Substitutions in a minibinder against Marinobacter THEP1

The target is the nucleoside-triphosphatase THEP1 from Marinobacter.

Target sequence: MGTEFNLAAIIYDSNDQHVDALLHSVAARLNGRGDRVAGLAMVLNEQGLRRKPMALQDLETGREYSIAQNLGKESQSCCLDPYGLAEATGALRALLEQPPKLAIVNRFGQQEIGGKGCRAEFLQLLDAGIPVLTVVKRKFVTQWHEFSGGEAVDLPFSEAAVQQWCDEVLNK

Starting binder sequence: QTTLEFFQEAVAQNMNNMRFLSIILRIVAKNAEKFKYPEFEALKRAIEARLRVLEREWRRRGGR

The predicted pose of the binder on its target:
Amino acid sequence: MGTEFNLAAIIYDSNDQHVDALLHSVAARLNGRGDRVAGLAMVLNEQGLRRKPMALQDLETGREYSIAQNLGKESQSCCLDPYGLAEATGALRALLEQPPKLAIVNRFGQQEIGGKGCRAEFLQLLDAGIPVLTVVKRKFVTQWHEFSGGEAVDLPFSEAAVQQWCDEVLNK
Amino acid sequence: QTTLEFFQEAVAQNMNNMRFLSIILRIVAKNAEKFKYPEFEALKRAIEARLRVLEREWRRRGGR
Repeated sequence: MGTEFNLAAIIYDSNDQHVDALLHSVAARLNGRGDRVAGLAMVLNEQGLRRKPMALQDLETGREYSIAQNLGKESQSCCLDPYGLAEATGALRALLEQPPKLAIVNRFGQQEIGGKGCRAEFLQLLDAGIPVLTVVKRKFVTQWHEFSGGEAVDLPFSEAAVQQWCDEVLNK
Repeated sequence: QTTLEFFQEAVAQNMNNMRFLSIILRIVAKNAEKFKYPEFEALKRAIEARLRVLEREWRRRGGR
């Protein structure tokens, strides 16, 4: 019998969906009932969408990690802040020392597909037996399936479906 | 960096971690089976061989 593979991704279609707000909502609900949920999600603006410039938020402490550099008005490239990314990645690794009941990783996306970002941390959390919830944009689902081996659960963008999965992995 | 290169590096950096290698093996084996990626078949076999060595050494050191 193989190792339980408790990994799920919310599959979403566009950046103007409120998928990051859904992650925050799920974390708040589970923590509010006493199930410790930790990890990272995008900092939100007042409309519940990703704030610009982009930052990650530690879901337990509220600490923010800037992940975008301001390269000036004339630059059209989105430049990531490697220092902030490294600190945020370190916060995920710190969970291995005091495992939560569930970890949220902000997304599996462009950085992870390119071999950067939190790719290794997904595996480390799974190795520690920590269930992991993330999000994946539909255009990256093939790469997500390559990374997960097709062993993860693909969830719709639905509070009910996401909460049901969380309840299942938390109740064994 | 490709998915294959990522897993090759992950294996190389974790040659003594049986649990981590087992997680990687599960993913790599599914890629080899489901997507018919011949490069993943070679990596699968390398991981399997390494795990057999580690299991034998763990038992020899009194893993019981």

All structures and outcomes here are computed predictions of the binding interface, not measurements.

The first design applies Arg26Phe/Tyr37Asp to the starting binder, the initial working design. Arg26, in helix 2, lies against target Phe5 and forms a salt bridge with target Glu151, while loop residue Tyr37 hydrogen-bonds to target Glu146. Against the working design, the pair is predicted to be about equivalent, and it is not kept. Asp37 makes no lasting contact, but Phe26 touches target Phe5 and Glu151, so ring packing may offset the lost polar bonds.

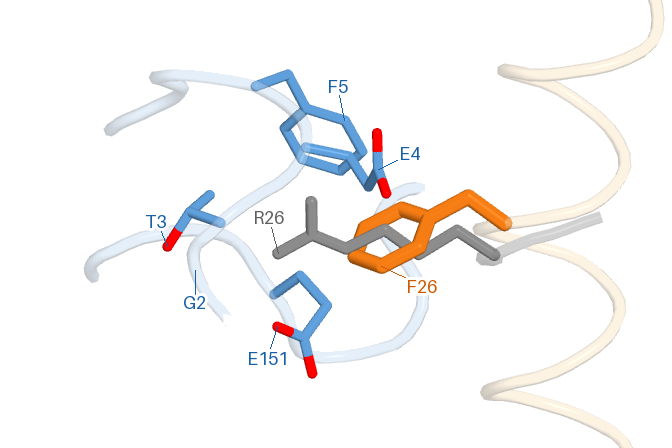
Arg26Phe near target Phe5 and Glu151, with the old side chain gray, the new one orange and target residues blue. Dashes in these pictures mark polar contacts in a single prediction; the text counts only contacts that most of the models share.

Arg19Tyr/Phe20Ser changes two helix 2 residues that rest on target Asp127, with Phe20 also reaching target Leu123. The modelled interface is plausibly far less stable. No reliable bound arrangement emerges, perhaps because a positive charge and a large hydrophobic surface disappear together.

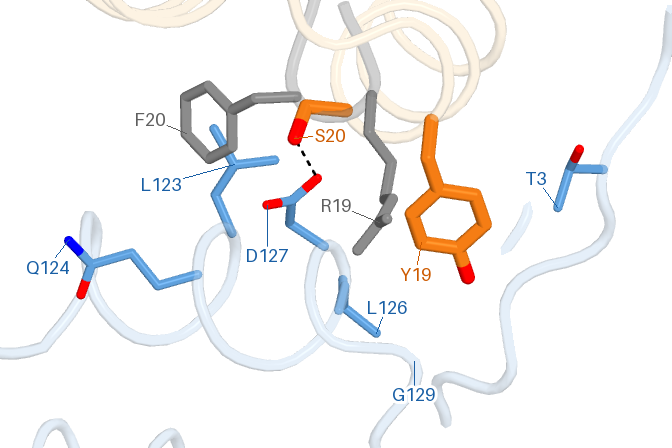
Arg19Tyr/Phe20Ser near target Leu123 and Asp127.

Next is Thr3Ile/Asn31Ser. Binder Thr3, in helix 1, hydrogen-bonds to target Glu146, and Asn31, in helix 2, bonds to that residue's backbone. Predicted binding is diminished, and the binder's placement becomes uncertain. Isoleucine has no hydroxyl and serine may be too short, so either could loosen the hold on Glu146.

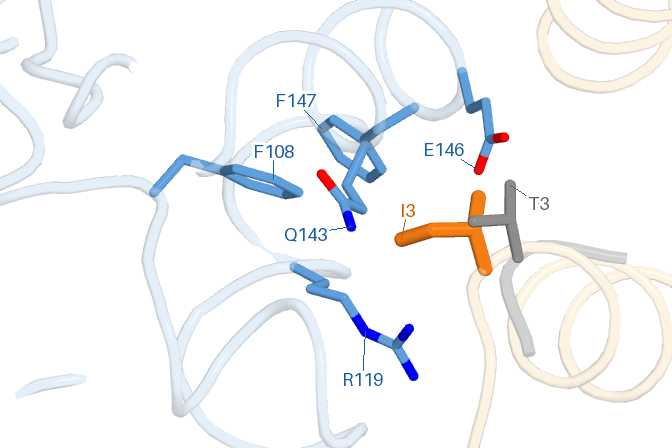
Thr3Ile near target Glu146 and Phe147.

Asn31Gln alone lengthens the amide that bonds to the target Glu146 backbone. The bottom line is essentially unaffected predicted binding, so the working design stays. Gln31 preserves the bond, which probably explains the tolerance. Elsewhere, binder Ile23 gains contact with target Thr3, and binder Phe35 with target Glu146, without net benefit.

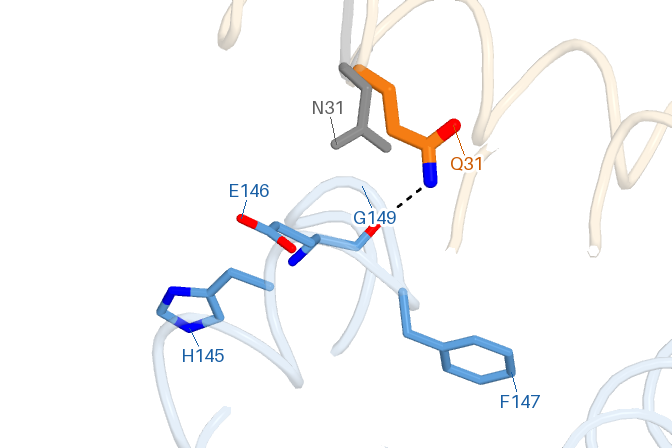
Asn31Gln near target Glu146.

Phe20Gln/Ile27Tyr alters two hydrophobic helix 2 residues: Phe20 meets target Leu123 and Asp127, and Ile27 meets target Phe5 and Ser148. Binding is expected to be much weaker, and the complex is poorly defined. Glutamine may be too polar for its site, or tyrosine too bulky.

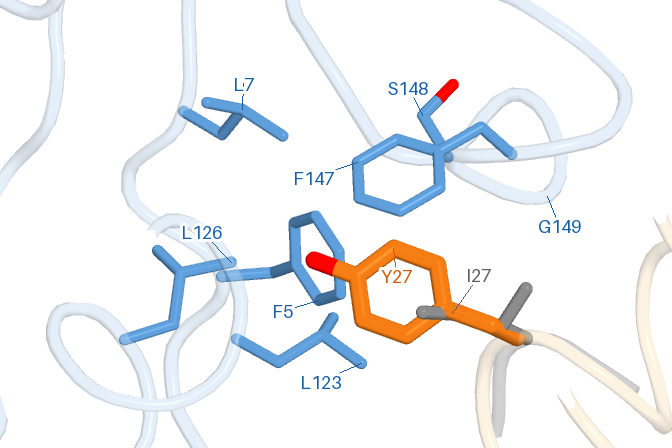
Ile27Tyr laid onto the working design's pose, near target Phe5 and Ser148.

Phe6Gly/Arg26Leu replaces a helix 1 ring lying against target Arg119, Ala120, Leu123 and Phe147, along with the arginine paired with target Glu151. The thing to know is that it greatly weakens the predicted interaction. No dependable pose results. Glycine would leave a gap and could loosen the helix, though Leu26 may contribute too.

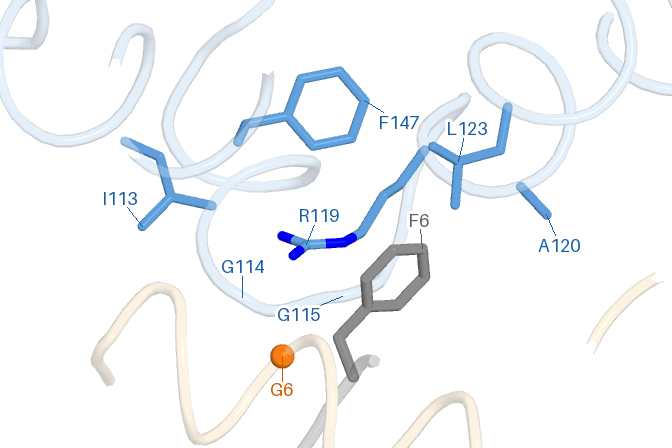
Phe6Gly near target Arg119, Ala120, Leu123 and Phe147.

Phe7Ala changes the neighboring helix 1 ring, which touches target Phe147. Compared with the working design, it is computed to be far worse. The binder cannot be placed with confidence, suggesting that a methyl group is no replacement for this aromatic contact.

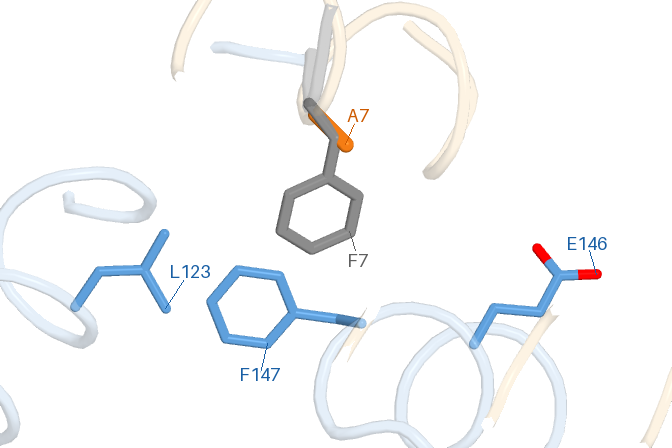
Phe7Ala laid onto the working design's pose, near target Leu123 and Phe147.

Phe40Trp enlarges a helix 3 residue that has no consistent target contact. The modelled interface is plausibly far more stable. Trp40 lies against target Glu146, so the larger indole probably spans a gap that phenylalanine cannot. This becomes the working design.

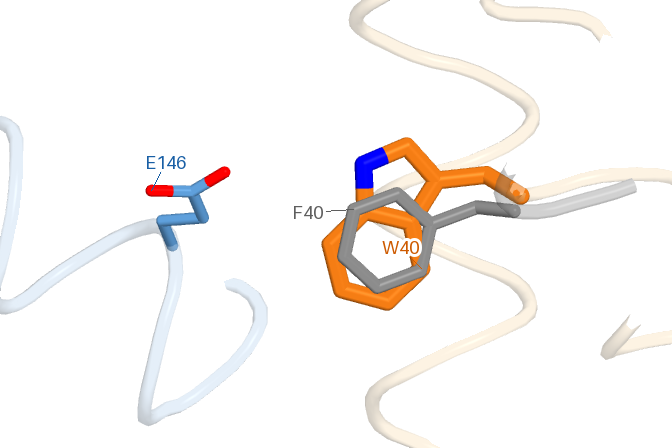
Phe40Trp near target Glu146.

Now consider Phe6Tyr/Phe7Tyr. In the working design both rings touch target Leu123 and Phe147, and Phe6 also meets target Arg119 and Ala120. Predicted binding is diminished. Tyr7 hydrogen-bonds to the Phe147 backbone, but Tyr6 loses Ala120 and Phe147. Binder Gln1 also loses its hydrogen bond to target Arg119, and Trp40 leaves target Glu146, suggesting that accommodating the hydroxyls shifts the binder.

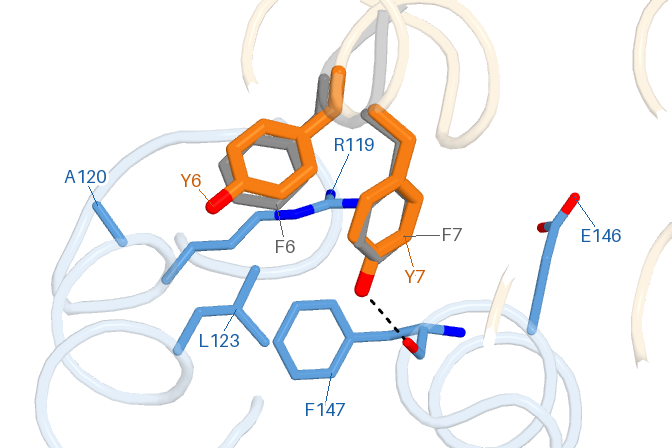
Phe6Tyr/Phe7Tyr near target Arg119, Leu123 and Phe147.

Phe7Trp enlarges the ring resting on target Leu123 and Phe147. The upshot is much poorer predicted binding, with no trustworthy pose. Since alanine also fares badly, this site seems to favor a ring of about phenylalanine's size.

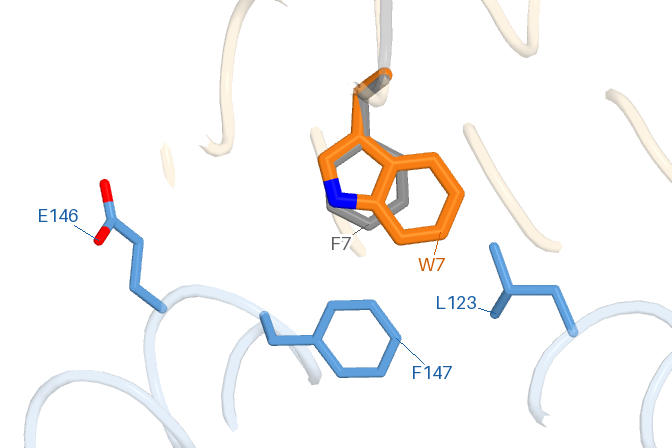
Phe7Trp near target Leu123 and Phe147.

Phe6Tyr/Lys30Arg changes the ring at target Arg119, Ala120, Leu123 and Phe147, plus a helix 2 lysine touching target Gly149 and Glu151. Binding is expected to be much weaker. Arg30 forms a salt bridge with Glu151, yet Tyr6, Gln1 and Trp40 lose the same contacts as in the earlier Tyr6 design. That repetition points to Tyr6, although it is never tested alone.

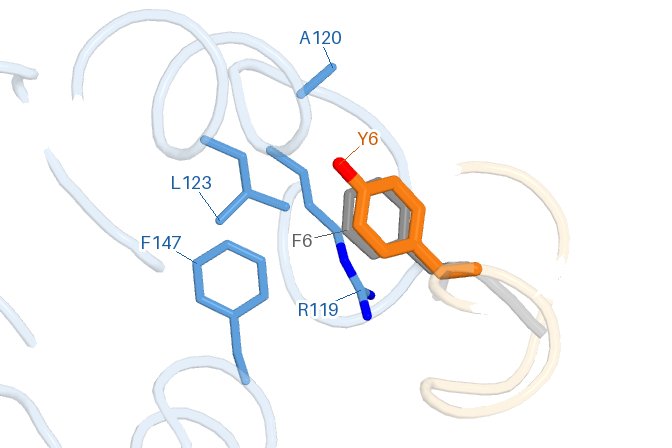
Phe6Tyr near target Arg119, Ala120, Leu123 and Phe147.

In Phe20Asp/Arg26Met, the outgoing ring touches target Leu123 and Asp127. The outgoing arginine contacts target Phe5, pairs with target Glu151 and bonds to the backbone of target Thr3. The key point is that the pair sharply weakens the modelled interaction. Placement is uncertain, but Asp20 may repel target Asp127, and methionine cannot reproduce arginine's polar bonds.

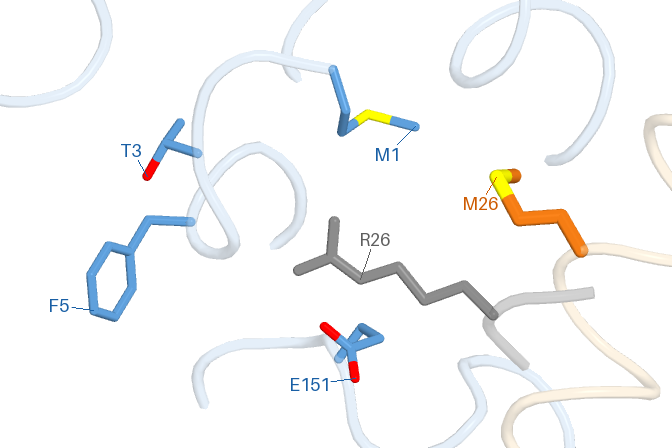
Arg26Met near target Thr3, Phe5 and Glu151.

Arg19Tyr now comes alone. In the working design, Arg19 holds target Asp127 through a salt bridge and a hydrogen bond to its backbone. Relative to that design, the prediction is far worse. Tyr19 still touches Asp127 but makes neither bond, so packing alone appears insufficient here.

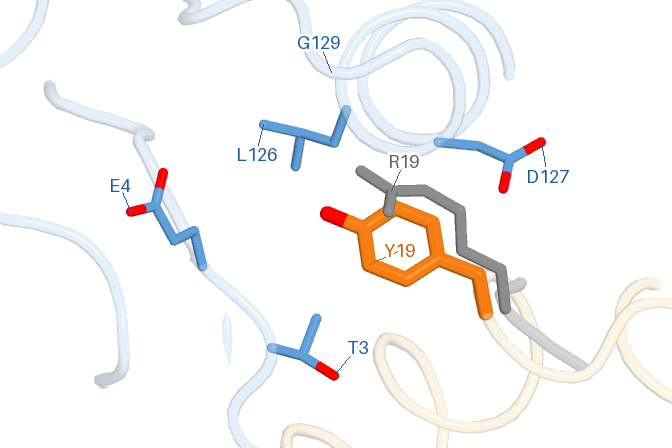
Arg19Tyr near target Asp127.

Phe7Tyr/Lys30Gly adds a hydroxyl to the ring on target Leu123 and Phe147, and removes the side chain on target Gly149 and Glu151. The modelled interface is plausibly more stable, and this becomes the working design. Tyr7 keeps both contacts and hydrogen-bonds to the Phe147 backbone. Gly30 only grazes Gly149, while binder Phe35 gains contact with target Glu146. The added bond is a reasonable explanation, but neither substitution is isolated.

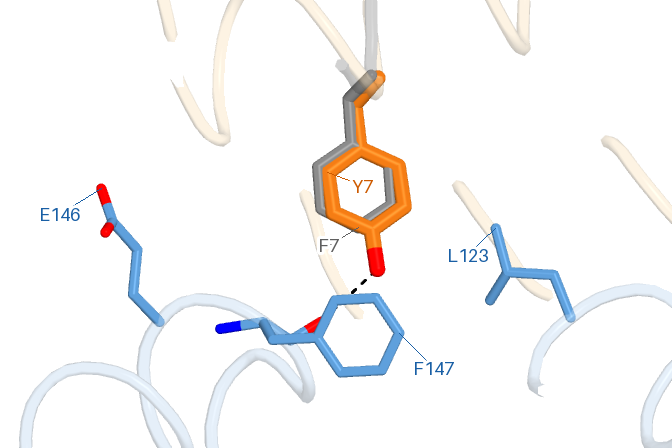
Phe7Tyr near target Leu123 and Phe147.

Here Asn17Trp/Arg26Tyr is examined. Loop residue Asn17 hydrogen-bonds to target Asp127, and Arg26 engages target Thr3, Phe5 and Glu151. Predicted binding is greatly diminished, with no well-defined complex. Lost polar bonds or added bulk could be responsible, though the earlier tolerance of Phe26 cautions against blaming position 26 alone.

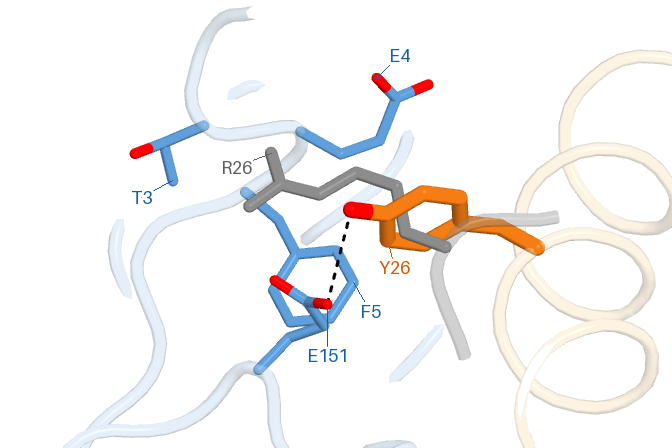
Arg26Tyr near target Thr3, Phe5 and Glu151.

Ala10Met/Phe20Leu changes a helix 1 alanine with no stable target contact and the ring on target Leu123 and Asp127. The bottom line is improved predicted binding, and both substitutions are kept. Met10 now reaches Leu123, while Leu20 retains only Asp127. Methionine may take over the hydrophobic contact that the smaller leucine gives up, though their contributions cannot be separated.

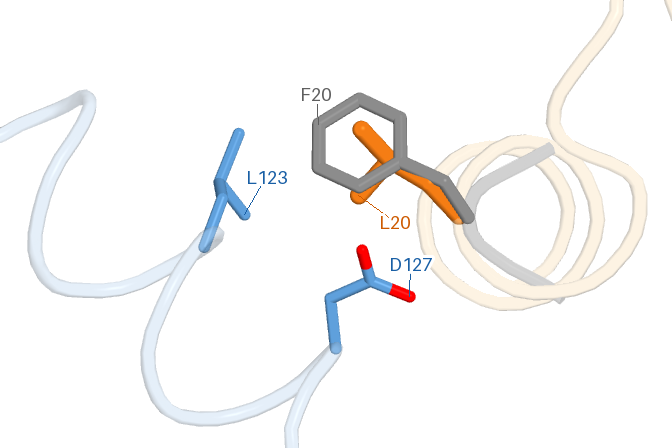
Phe20Leu near target Leu123 and Asp127.

The best design overall carries Phe7Tyr/Ala10Met/Phe20Leu/Lys30Gly/Phe40Trp. Its interface is confidently modelled, and its predicted binding is far better than that of the starting binder.

Final sequence: QTTLEFYQEMVAQNMNNMRLLSIILRIVAGNAEKFKYPEWEALKRAIEARLRVLEREWRRRGGR

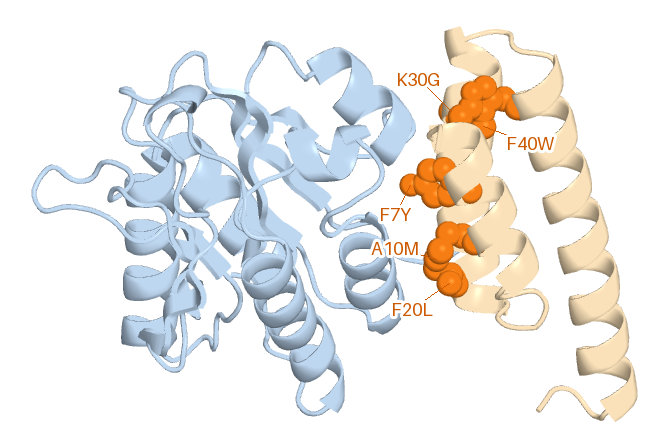
The final complex, with the target pale blue, the binder pale orange and side chains that differ from the start as orange spheres.

For this target, the predictions favor hydrophobic cover over its Leu123 and Phe147, supplied by binder helix 1. That means phenylalanine at position 6, phenylalanine or tyrosine at 7, and methionine at 10 when paired with leucine at 20. On helix 2, they favor keeping position 20 hydrophobic, and the best design retains Ile23 and Ile27 against target Phe5.

Around this core, the predictions favor partners for the target's acidic residues. Target Asp127 takes binder Arg19 and Asn17. Target Glu146 takes hydrogen bonds from binder Thr3 and an amide at 31, plus packing from Trp40, the one substitution that brings a large predicted gain by itself. Target Glu151 pairs with binder Arg26, although phenylalanine is tolerated there in one combination. The binder's Lys30 and Tyr37 side chains appear dispensable.

The predictions disfavor alanine or tryptophan at binder position 7 and tyrosine at 19. Less certainly, because the evidence comes from paired substitutions, they also disfavor glycine or tyrosine at 6, polar or acidic residues at 20, and replacing Thr3 and Asn31 together.